Antibody Fv variants against a bacterial PIN domain-containing protein

Target, a bacterial PIN domain-containing protein or one domain of it: MKYLLDTHILLRWLNNNKVLPISIIEIIANPNNIIFVSSVNTSEITIKKSLGKLEVPDDLEEAIEANKFQKLPITIEHSTYITNLLSYHRDPFDRLLIAQAIVEKLTLLTLDTQMLKYSTHIEKLNWFFLNLTLFFA

Starting antibody Fv: VH: QVQLVQSGAEVKKPGSSVKVSCKASGYTFTYYAISWVRQAPGQGLEWMGRIIPNNDYTNYAQKFQGRVTITADKSTSTAYMELSSLRSEDTAVYYCARTIFAAGRSNYLDYWGQGTTVTVSS VL: QSVLTQPPSASGTPGQRVTISCSGSSSNIGGNYVNWYQQLPGTAPKLLIYDNNKRPRGVPDRFSGSKSGTSASLAISGLQSEDEADYYCAAWDKSLNAAVFGGGIKLTVL

Folding the sequences together gives this model.
């Protein structure tokens, strides 16, 4: 299974100060899954760290390498795909992640109920291309 | 440089428990898992389980489920393996190893401790 | 019985090429990367090959790994006397939710 992490899940995985639901831990810890981390994730983290709004690991890129996460760069296609998204979510980083998941045919892992609204609107022909999962602790 | 240093050899009676420590240094402890692998005399390697120190998530091999407890102390960068209800067939060298527990089908043990000999005799 | 199958022994002469096999199933080698460990007598195992065919820093390029279907191979070219050791294949098994090892193969250098 191929997954894309939202930024909150990535940070909770790398940072020991917050709890992830066991079901998400089992997905990320399973070597049979392919876990992607986007340059959108690292951009959001870096920007929020520079604003003093986020506590992050000192060596973020090293932490990503240590976990063998697959790196997903953002492309022009990803950024222009946003125009096809309904306006349920205002966060531009989250909208970019959703666009990447659709274009690259990845399942976006998230705890954000607003992201699940995109799944319910793409259920006919492209249902499997936008698979959002909400897990409770 | 990455180093895993284990506690010393132990002699135990059947029915007792053993707890082996594994002190990690030279890397960020919370970025990697720790696995425990044992080797009985003249035998091959046997995976017992692993822990992800960051969230204390554990996996145990079915053979050891219910007898093994793997823990980690992030403040001391130390992992522990406790095996209970010891039997003579638990006589082995017990290794800890730093584990790359990656998504993407990767799961390997890149640095190993020196091993801890546990002898179970009546 | 080990989950992964290896012959119990192999031999070669210095300078020759030796191939060491490992056989598994769709639940382990078929779906996951294979790793190889070298264990010299009286020492802890050492990572030799990871993720099918990658070498850690300090492992000579005469060691190479490959995988086909549910089987994997370790090749040692230019065999040397210090290559005499036990060799273990390993992979994650999705059905067992655990790492699994081969039974080990003792390589003798004649």
């Amino acid at each position: 299974m191929k997954y894309l992490l939202d930024t909150h899940i990535l940070l909770r995985w790398l940072n020991n100060n917050k709890v992830l639901p066991i079901s998400i831990i089992e997905i990320i810890a399973n070597p049979n899954n392919i876990i992607f981390v986007s340059s959108v994730n690292t951009s959001e983290i870096t920007i929020k760290k520079s604003l003093g709004k986020l506590e992050v690991p000192d060596d973020l890129e090293e932490a990503i390498e240590a976990n063998k996460f697959q790196k997903l760069p953002i492309t022009i296609e990803h950024s222009t795909y946003i125009t096809n998204l309904l306006s349920y979510h205002r966060d531009p980083f989250d909208r970019l992640l959703i666009a990447q998941a659709i274009v690259e045919k990845l399942t976006l892992l998230t705890l954000d109920t607003q992201m699940l609204k995109y799944s319910t609107h793409i259920e006919k022909l492209n249902w499997f291309f936008l698979n959002l999962t909400l897990f409770f602790a | 440089q990455v180093q895993l240093v284990q506690s010393g050899a132990e002699v135990k009676k059947p029915g007792s428990s053993v707890k082996v420590s594994c002190k990690a240094s030279g890397y960020t402890f919370t970025y990697y898992a720790i696995s425990w692998v044992r080797q009985a005399p003249g035998q091959g390697l046997e995976w017992m389980g692993r822990i992800i120190p960051n969230n204390d998530y554990t996996n145990y091999a079915q053979k050891f489920q219910g007898r093994v407890t793997i823990t980690a102390d992030k403040s001391t960068s130390t992992a522990y393996m406790e095996l209970s209800s010891l039997r003579s067939e638990d006589t082995a060298v017990y290794y800890c190893a730093r584990t790359i527990f990656a998504a993407g089908r990767s799961n390997y043990l890149d640095y190993w401790g020196q091993g801890t000999t546990v002898t179970v005799s009546s | 019985q080990s989950v992964l199958t290896q012959p119990p022994s192999a031999s070669g002469t210095p300078g020759q090429r030796v191939t060491i096999s490992c056989s598994g199933s769709s639940s382990n080698i078929g779906g996951n990367y294979v790793n190889w460990y070298q264990q010299l007598p009286g020492t802890a195992p050492k990572l030799l090959i990871y993720d099918n065919n990658k070498r850690p820093r300090g492992v000579p390029d005469r060691f190479s790994g490959s995988k086909s279907g549910t089987s994997a191979s370790l090749a040692i070219s230019g065999l040397q006397s210090e290559d005499e050791a036990d060799y273990y294949c390993a992979a994650w098994d999705k059905s067992l939710n655990a790492a699994v090892f081969g039974g080990g193969i003792k390589l003798t250098v004649l």

The site comprised helical target residues, including Trp13, Ile22, Ile25, Ala29, Ala63 and Ala66, and the loops around Pro31 and Lys68. In the starting design, VH CDR-H2 lay against Trp13 and the Ile22 to Ala29 helix, CDR-H1 met Ala63 and Ala66, and CDR-H3 reached Trp13, Pro31 and Lys68, while VL touched Pro31 and Asn32. Binder residues are marked VH or VL, and numbering runs sequentially along each chain rather than following an antibody scheme. All structures and binding effects described here were computed, not measured. Each mutant was built on and compared with the template, the best design up to that point.

The first mutant carried VH N55H, replacing a CDR-H2 asparagine that rested against target Ile25. Predicted affinity rose sharply, and this mutant became the template. VH His55 kept the Ile25 contact, settled against target Trp13 and formed a hydrogen bond to its backbone. The imidazole ring probably suited this spot because it offers both a flat face for hydrophobic neighbours and a nitrogen for the target's main chain.

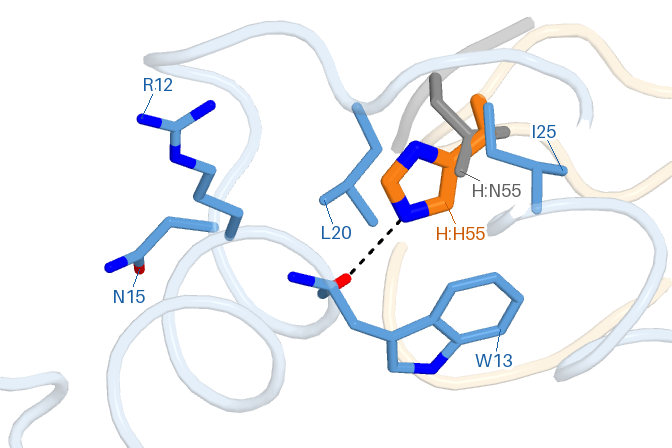
VH N55H is shown with the old side chain in gray, the new one in orange, and target residues, including Trp13 and Ile25, in blue. These views use one predicted model apiece and draw its polar contacts as dashes; a bond that most other predictions lack is treated as absent in the text.

VH Y31W, Y57K and A102W were then combined. VH Tyr31 had hydrogen-bonded to target Asp59 and touched Ala63, VH Tyr57 had lain across target Ile22, Ile25, Glu26 and Ala29, and VH Ala102 had only grazed target Ile28, Pro31 and Asn67. The mutant scored far below the template and was dropped. It could not be placed reliably on the target, so no new contacts could be assigned, and this result alone did not identify the substitution responsible.

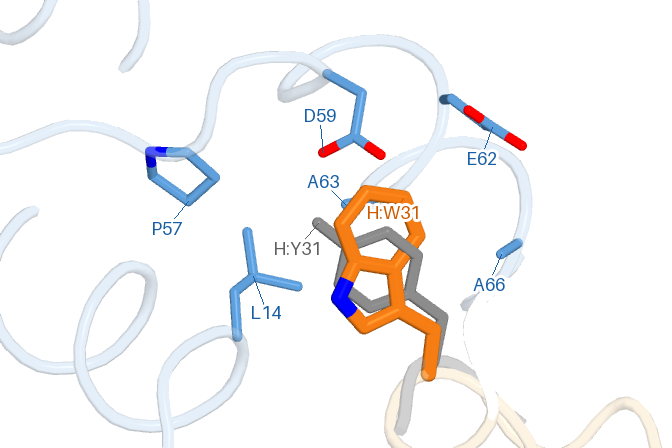
VH Y31W is overlaid on the template's pose near target Asp59, Glu62, Ala63 and Ala66.

In CDR-H3, VH Y108N replaced a tyrosine that leaned on target Lys68 and hydrogen-bonded to it. Predicted binding was essentially unchanged, and the tyrosine was retained. The shorter VH Asn108 made no lasting contact with the target, which suggested that the tyrosine's interaction with Lys68 contributed little overall.

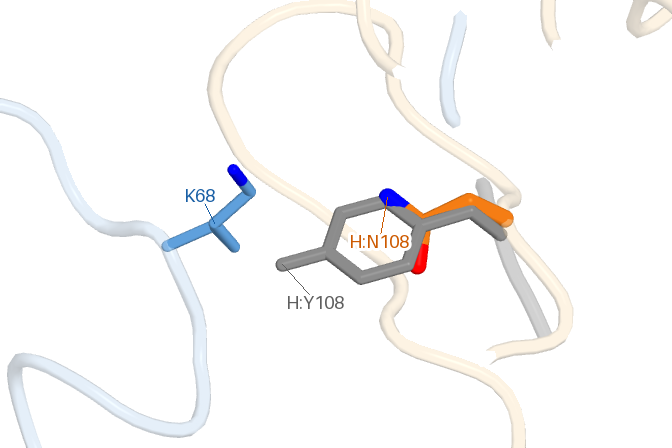
VH Y108N is shown beside target Lys68.

The next mutant joined VH Y32W and G104Y with VL K94T. VH Tyr32 had contacted target Ala66, VH Gly104 had brushed target Asn33, Ile34 and Gln70, and VL Lys94 had rested on target Asn32. The combination ranked lower and was not kept. VH Trp32 and VL Thr94 held the same partners, while VH Tyr104 pressed against target Asn32 and Ile34. Elsewhere, VH Phe101 gained target Asn67, but VH Ile52 lost its packing against Trp13 and VH Tyr108 its packing against Lys68. The added bulk may have shifted the loops, although no single substitution could be blamed.

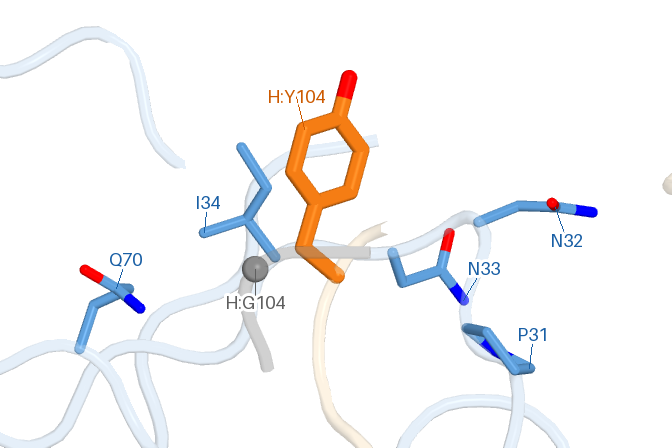
VH G104Y is shown with target Pro31, Asn32, Asn33, Ile34 and Gln70.

VH N54I altered a CDR-H2 residue that hydrogen-bonded to the backbone of target Trp13 and Asn15. This mutant scored about level with the template, which stayed in place. VH Ile54 lay against target Asn15 and Asn16 and bonded to Asn16 through its own backbone, and VH His55 also reached Asn16. The new contacts plausibly made up for the lost side-chain hydrogen bonds.

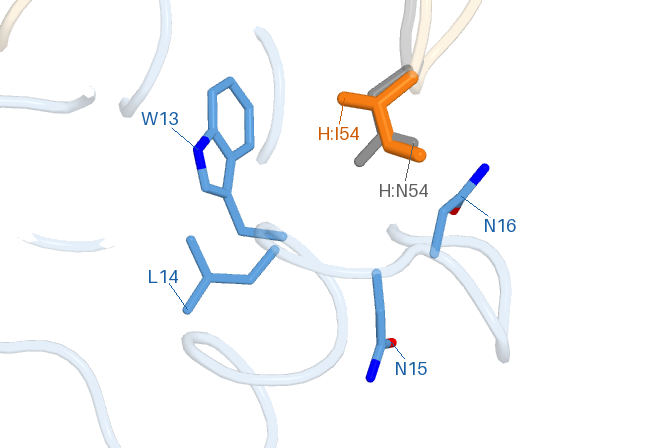
VH N54I is shown with target Trp13, Leu14, Asn15 and Asn16.

VH I100F, VH A103G and VL N32Y were introduced together. In the template, VH Ile100 touched target Lys68, VH Ala103 sat against target Ile35 and Phe69, and VL Asn32 hydrogen-bonded to the target's Asn32. Predicted affinity held steady, and the set was not adopted. VH Phe100 spanned target Ala66 and Lys68, VH Gly103 made a main-chain hydrogen bond with target Ile28, and VL Tyr32 kept the bond to Asn32 while packing against it. VH Tyr31, Phe101 and Ala102 gained target Glu62, Asn67 and Phe69, respectively, but VH Arg105 lost its backbone bond with target Pro31. Gains and losses may have cancelled.

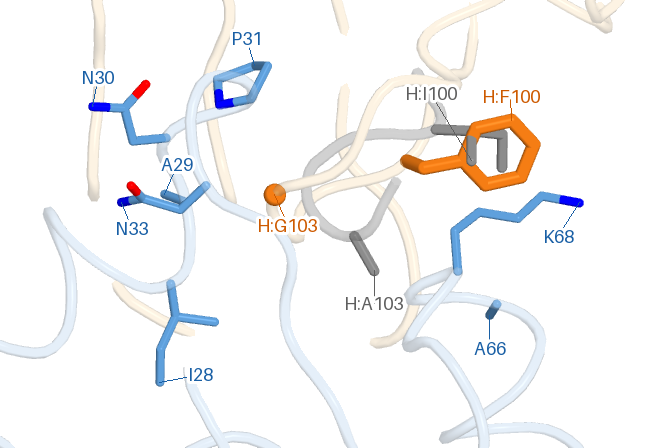
VH A103G and I100F are shown with target residues including Ile28, Pro31, Ala66 and Lys68.

VH F101Y added a hydroxyl to the CDR-H3 ring that rested on target Trp13. The substitution was expected neither to help nor to hurt, and the template stood. VH Tyr101 still met Trp13, while VL Lys94 lost its contact with target Asn32. The hydroxyl appeared to be tolerated without finding a useful partner.

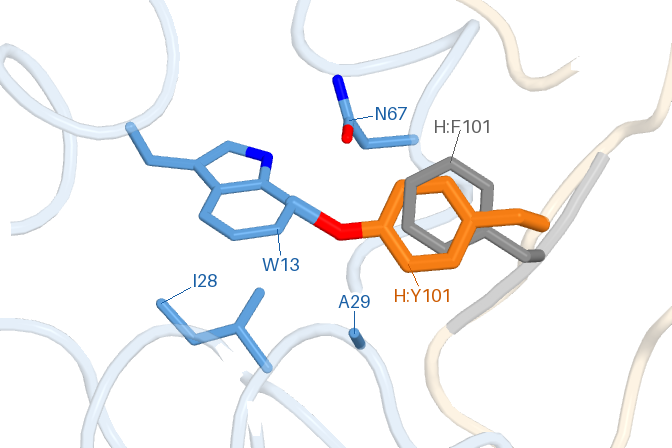
VH F101Y is shown with target Trp13, Ile28, Ala29 and Asn67.

In CDR-H1, VH Y31H replaced the tyrosine that contacted target Asp59 and Ala63 and hydrogen-bonded to the former. The mutant ranked alongside the template and was set aside. VH His31 touched both residues without the hydrogen bond, implying that this bond was dispensable.

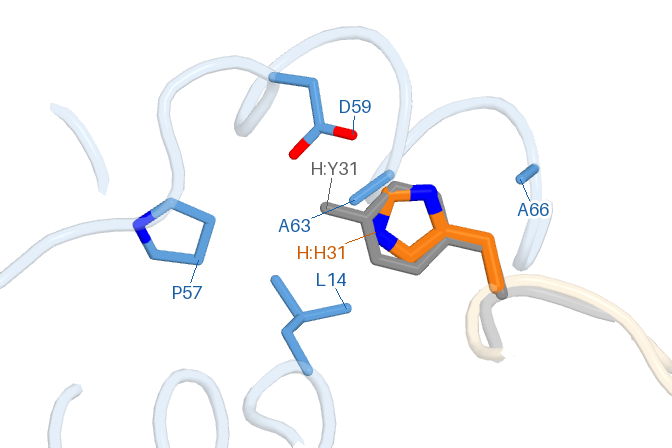
VH Y31H is shown with target residues including Asp59, Ala63 and Ala66.

VH Y31W, now made alone, put a larger ring in place of the same tyrosine at target Asp59 and Ala63. Predicted binding showed no clear change, so the tyrosine remained. VH Trp31 gave up Asp59 and lay over target Ala63 and Ala66. The position seemed to accept aromatic rings of different sizes, making Y31W an unlikely sole cause of the earlier triple mutant's decline.

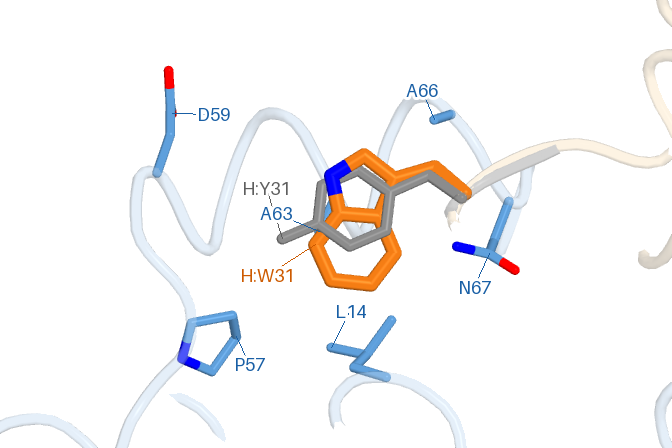
VH Y31W is shown with target residues including Asp59, Ala63, Ala66 and Asn67.

VH Y57K was also made alone, at the CDR-H2 tyrosine covering target Ile22, Ile25, Glu26 and Ala29. Predicted affinity fell steeply, and the mutant was discarded. No dependable bound arrangement emerged. A flexible, charged lysine probably could not replace a broad ring on this largely hydrophobic helix face, even with Glu26 nearby. This substitution was sufficient to account for the decline of the triple mutant that had contained it.

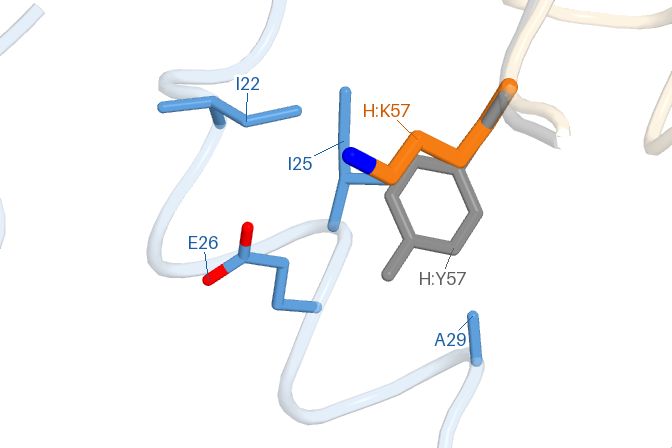
VH Y57K is overlaid on the template's pose beside target Ile22, Ile25, Glu26 and Ala29.

Taken separately, VH A103G removed the methyl group from a residue that sat against target Ile35 and Phe69. The mutant scored above the template and replaced it. VH Gly103 made only glancing contacts along target Asn33 to Ile35 and Asn67 to Gln70, which did not explain the gain. Glycine may have let CDR-H3 fit with less strain. If so, the accompanying substitutions had masked that benefit in the earlier combination.

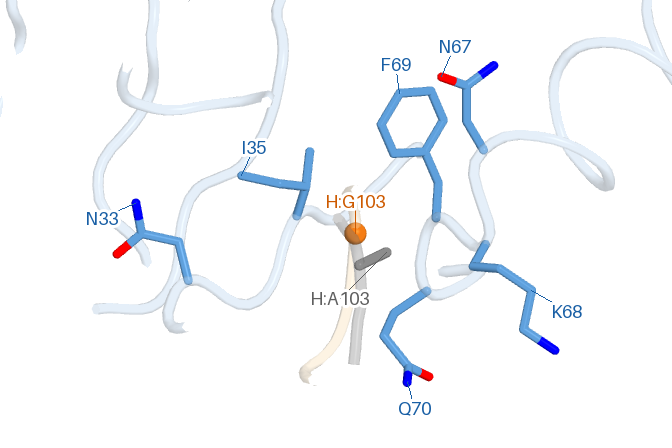
VH A103G is shown with target residues including Asn33, Ile35, Lys68 and Phe69.

On the template now carrying VH N55H and A103G, VL K94Q changed a CDR-L3 lysine that touched target Asn32. There was no appreciable shift in predicted affinity, and the lysine was kept. VL Gln94 preserved the contact and added a hydrogen bond to Asn32. Such a bond may bring little when both amides could otherwise bond to water.

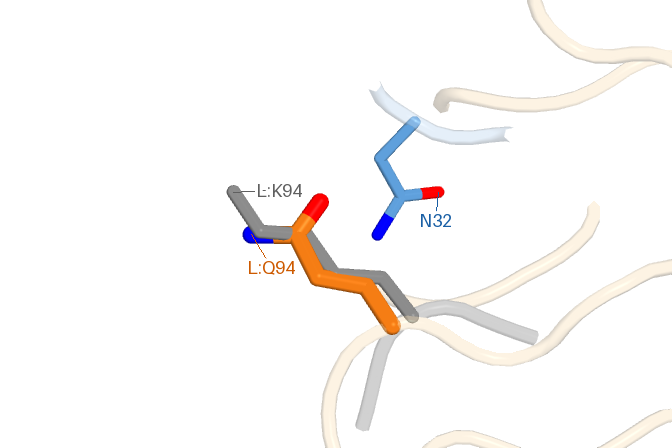
VL K94Q is shown beside target Asn32.

Another mutant combined VH R50Q, G104L and Y108K. VH Arg50 had hydrogen-bonded to the backbone of target Ala29, VH Gly104 had lightly touched target Pro31, Asn33, Ile34 and Lys68, and VH Tyr108 had only skimmed Lys68 in this template. Predicted binding was greatly reduced, and none of the substitutions was retained. The modelled complex was too uncertain for its contacts to be read. Loss of the arginine's bond, crowding at VH position 104 and a new positive charge near target Lys68 were all possible causes that could not be separated.

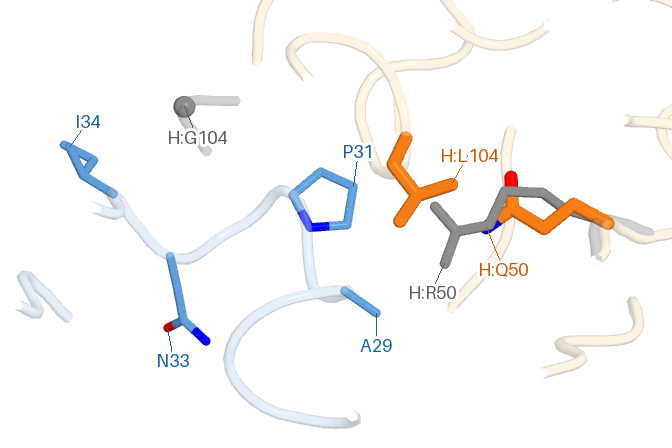
VH G104L and R50Q are overlaid on the template's pose with target Ala29, Pro31, Asn33 and Ile34.

VH F101V exchanged the ring lying on target Trp13 for a small branched side chain. The mutant ranked about equal to the template and did not replace it. VH Val101 still reached Trp13, VH Ala102 gained contact with target Phe69, and VH Gly103 formed a main-chain hydrogen bond with target Ile28. An aromatic ring thus seemed unnecessary here, perhaps because neighbouring residues could compensate.

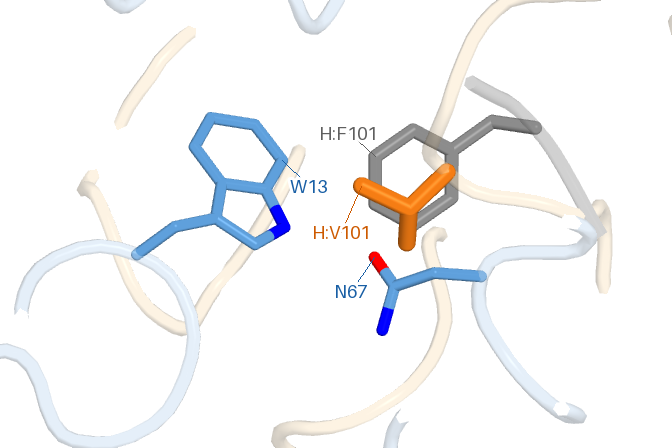
VH F101V is shown with target Trp13 and Asn67.

VH N107F replaced a CDR-H3 asparagine that rested against target Pro31. Predicted binding was improved, and the substitution entered the template. VH Phe107 had the same partner, so the gain probably reflected the character of the contact. Proline's nonpolar ring generally pairs better with an aromatic face than with a polar amide.

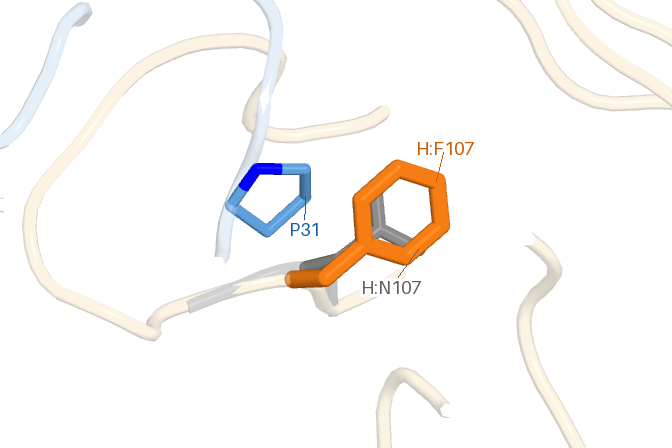
VH N107F is shown beside target Pro31.

VH A102K put a long, charged side chain where alanine had made faint contact with target Ile28, Asn67 and Lys68. The change was expected to hurt binding, and alanine stayed. VH Lys102 lay against Asn67 and Lys68, while VH Asn54 lost a backbone hydrogen bond to target Asn16. Confining a positive charge beside the target's lysine may have cost more than the added contact returned.

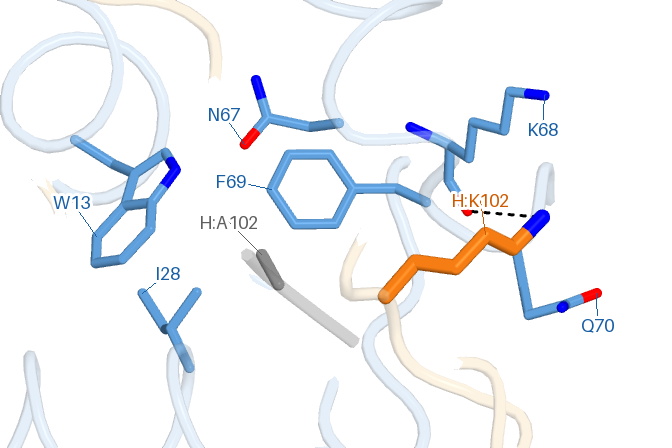
VH A102K is shown with target residues including Trp13, Ile28, Asn67 and Lys68.

VH I100F and F101G were combined with VL N32H. Beforehand, VH Ile100 touched target Lys68, VH Phe101 touched target Trp13, and VL Asn32 hydrogen-bonded to target Asn32. This mutant ranked higher and became the template. VH Phe100 covered target Ala66 and Lys68, VH Gly101 made a main-chain hydrogen bond with Ala66, and VL His32 bonded to both target Asn32 and the backbone of Pro31. VH Ala102 gained target Trp13 and Asn67, and VH Tyr31 gained Glu62, while VH Arg105 lost its backbone bond with Pro31. CDR-H3 may have settled closer to the target, with alanine taking over the Trp13 contact, but none of the substitutions was tested alone, so the credit belonged to the set.

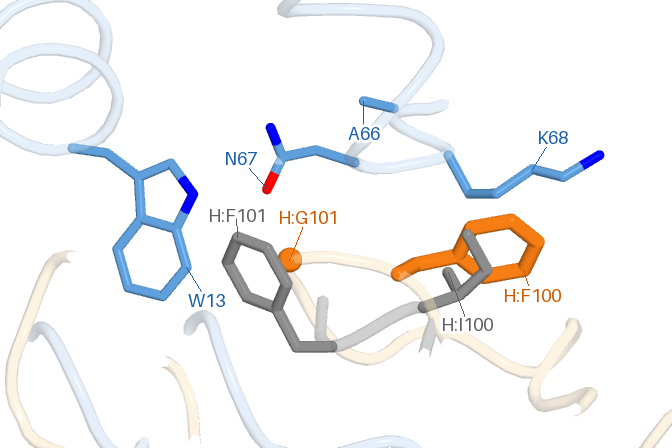
VH F101G and I100F are shown with target Trp13, Ala66, Asn67 and Lys68.

That mutant was the best design overall, carrying VH N55H, I100F, F101G, A103G and N107F together with VL N32H. It scored far above the starting Fv, and its interface was predicted with confidence.

Final antibody Fv: VH: QVQLVQSGAEVKKPGSSVKVSCKASGYTFTYYAISWVRQAPGQGLEWMGRIIPNHDYTNYAQKFQGRVTITADKSTSTAYMELSSLRSEDTAVYYCARTFGAGGRSFYLDYWGQGTTVTVSS VL: QSVLTQPPSASGTPGQRVTISCSGSSSNIGGHYVNWYQQLPGTAPKLLIYDNNKRPRGVPDRFSGSKSGTSASLAISGLQSEDEADYYCAAWDKSLNAAVFGGGIKLTVL

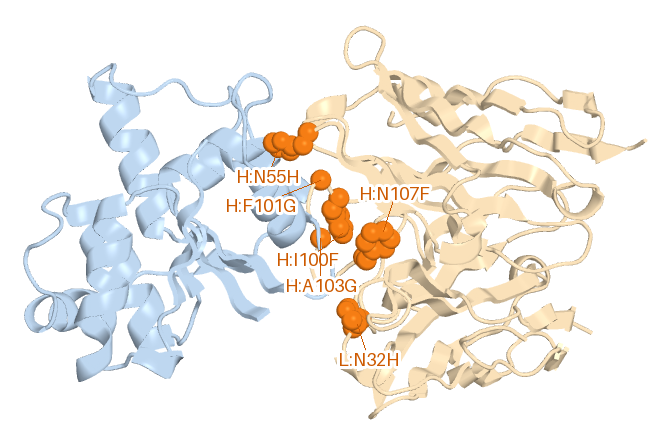
The whole final complex is shown with the target in pale blue, the binder in pale orange, and side chains that differ from the start as orange spheres.

Against this target, the predictions favored a binder anchored by CDR-H2, with a broad aromatic side chain, VH Tyr57, on the target's Ile22 to Ala29 helix and a hydrogen-bonding ring, VH His55, at target Trp13 and Ile25. In CDR-H3 they favored an aromatic VH Phe107 against target Pro31 and small residues at VH positions 102 and 103. VH Phe100, VH Gly101 and VL His32 were favored as a group, giving a CDR-H3 whose backbone bonded to target Ile28, Ala66 and Asn67, and a polar VL contact at target Pro31 and Asn32. VH positions 31, 54, 101 and 108 and VL position 94 tolerated the single substitutions tried. The predictions disfavored lysine at VH position 102 and, much more strongly, at VH position 57. More tentatively, because the evidence came only from combined substitutions, they favored keeping VH Arg50 for its bond to the target's Ala29 backbone and avoiding bulky side chains at VH position 104.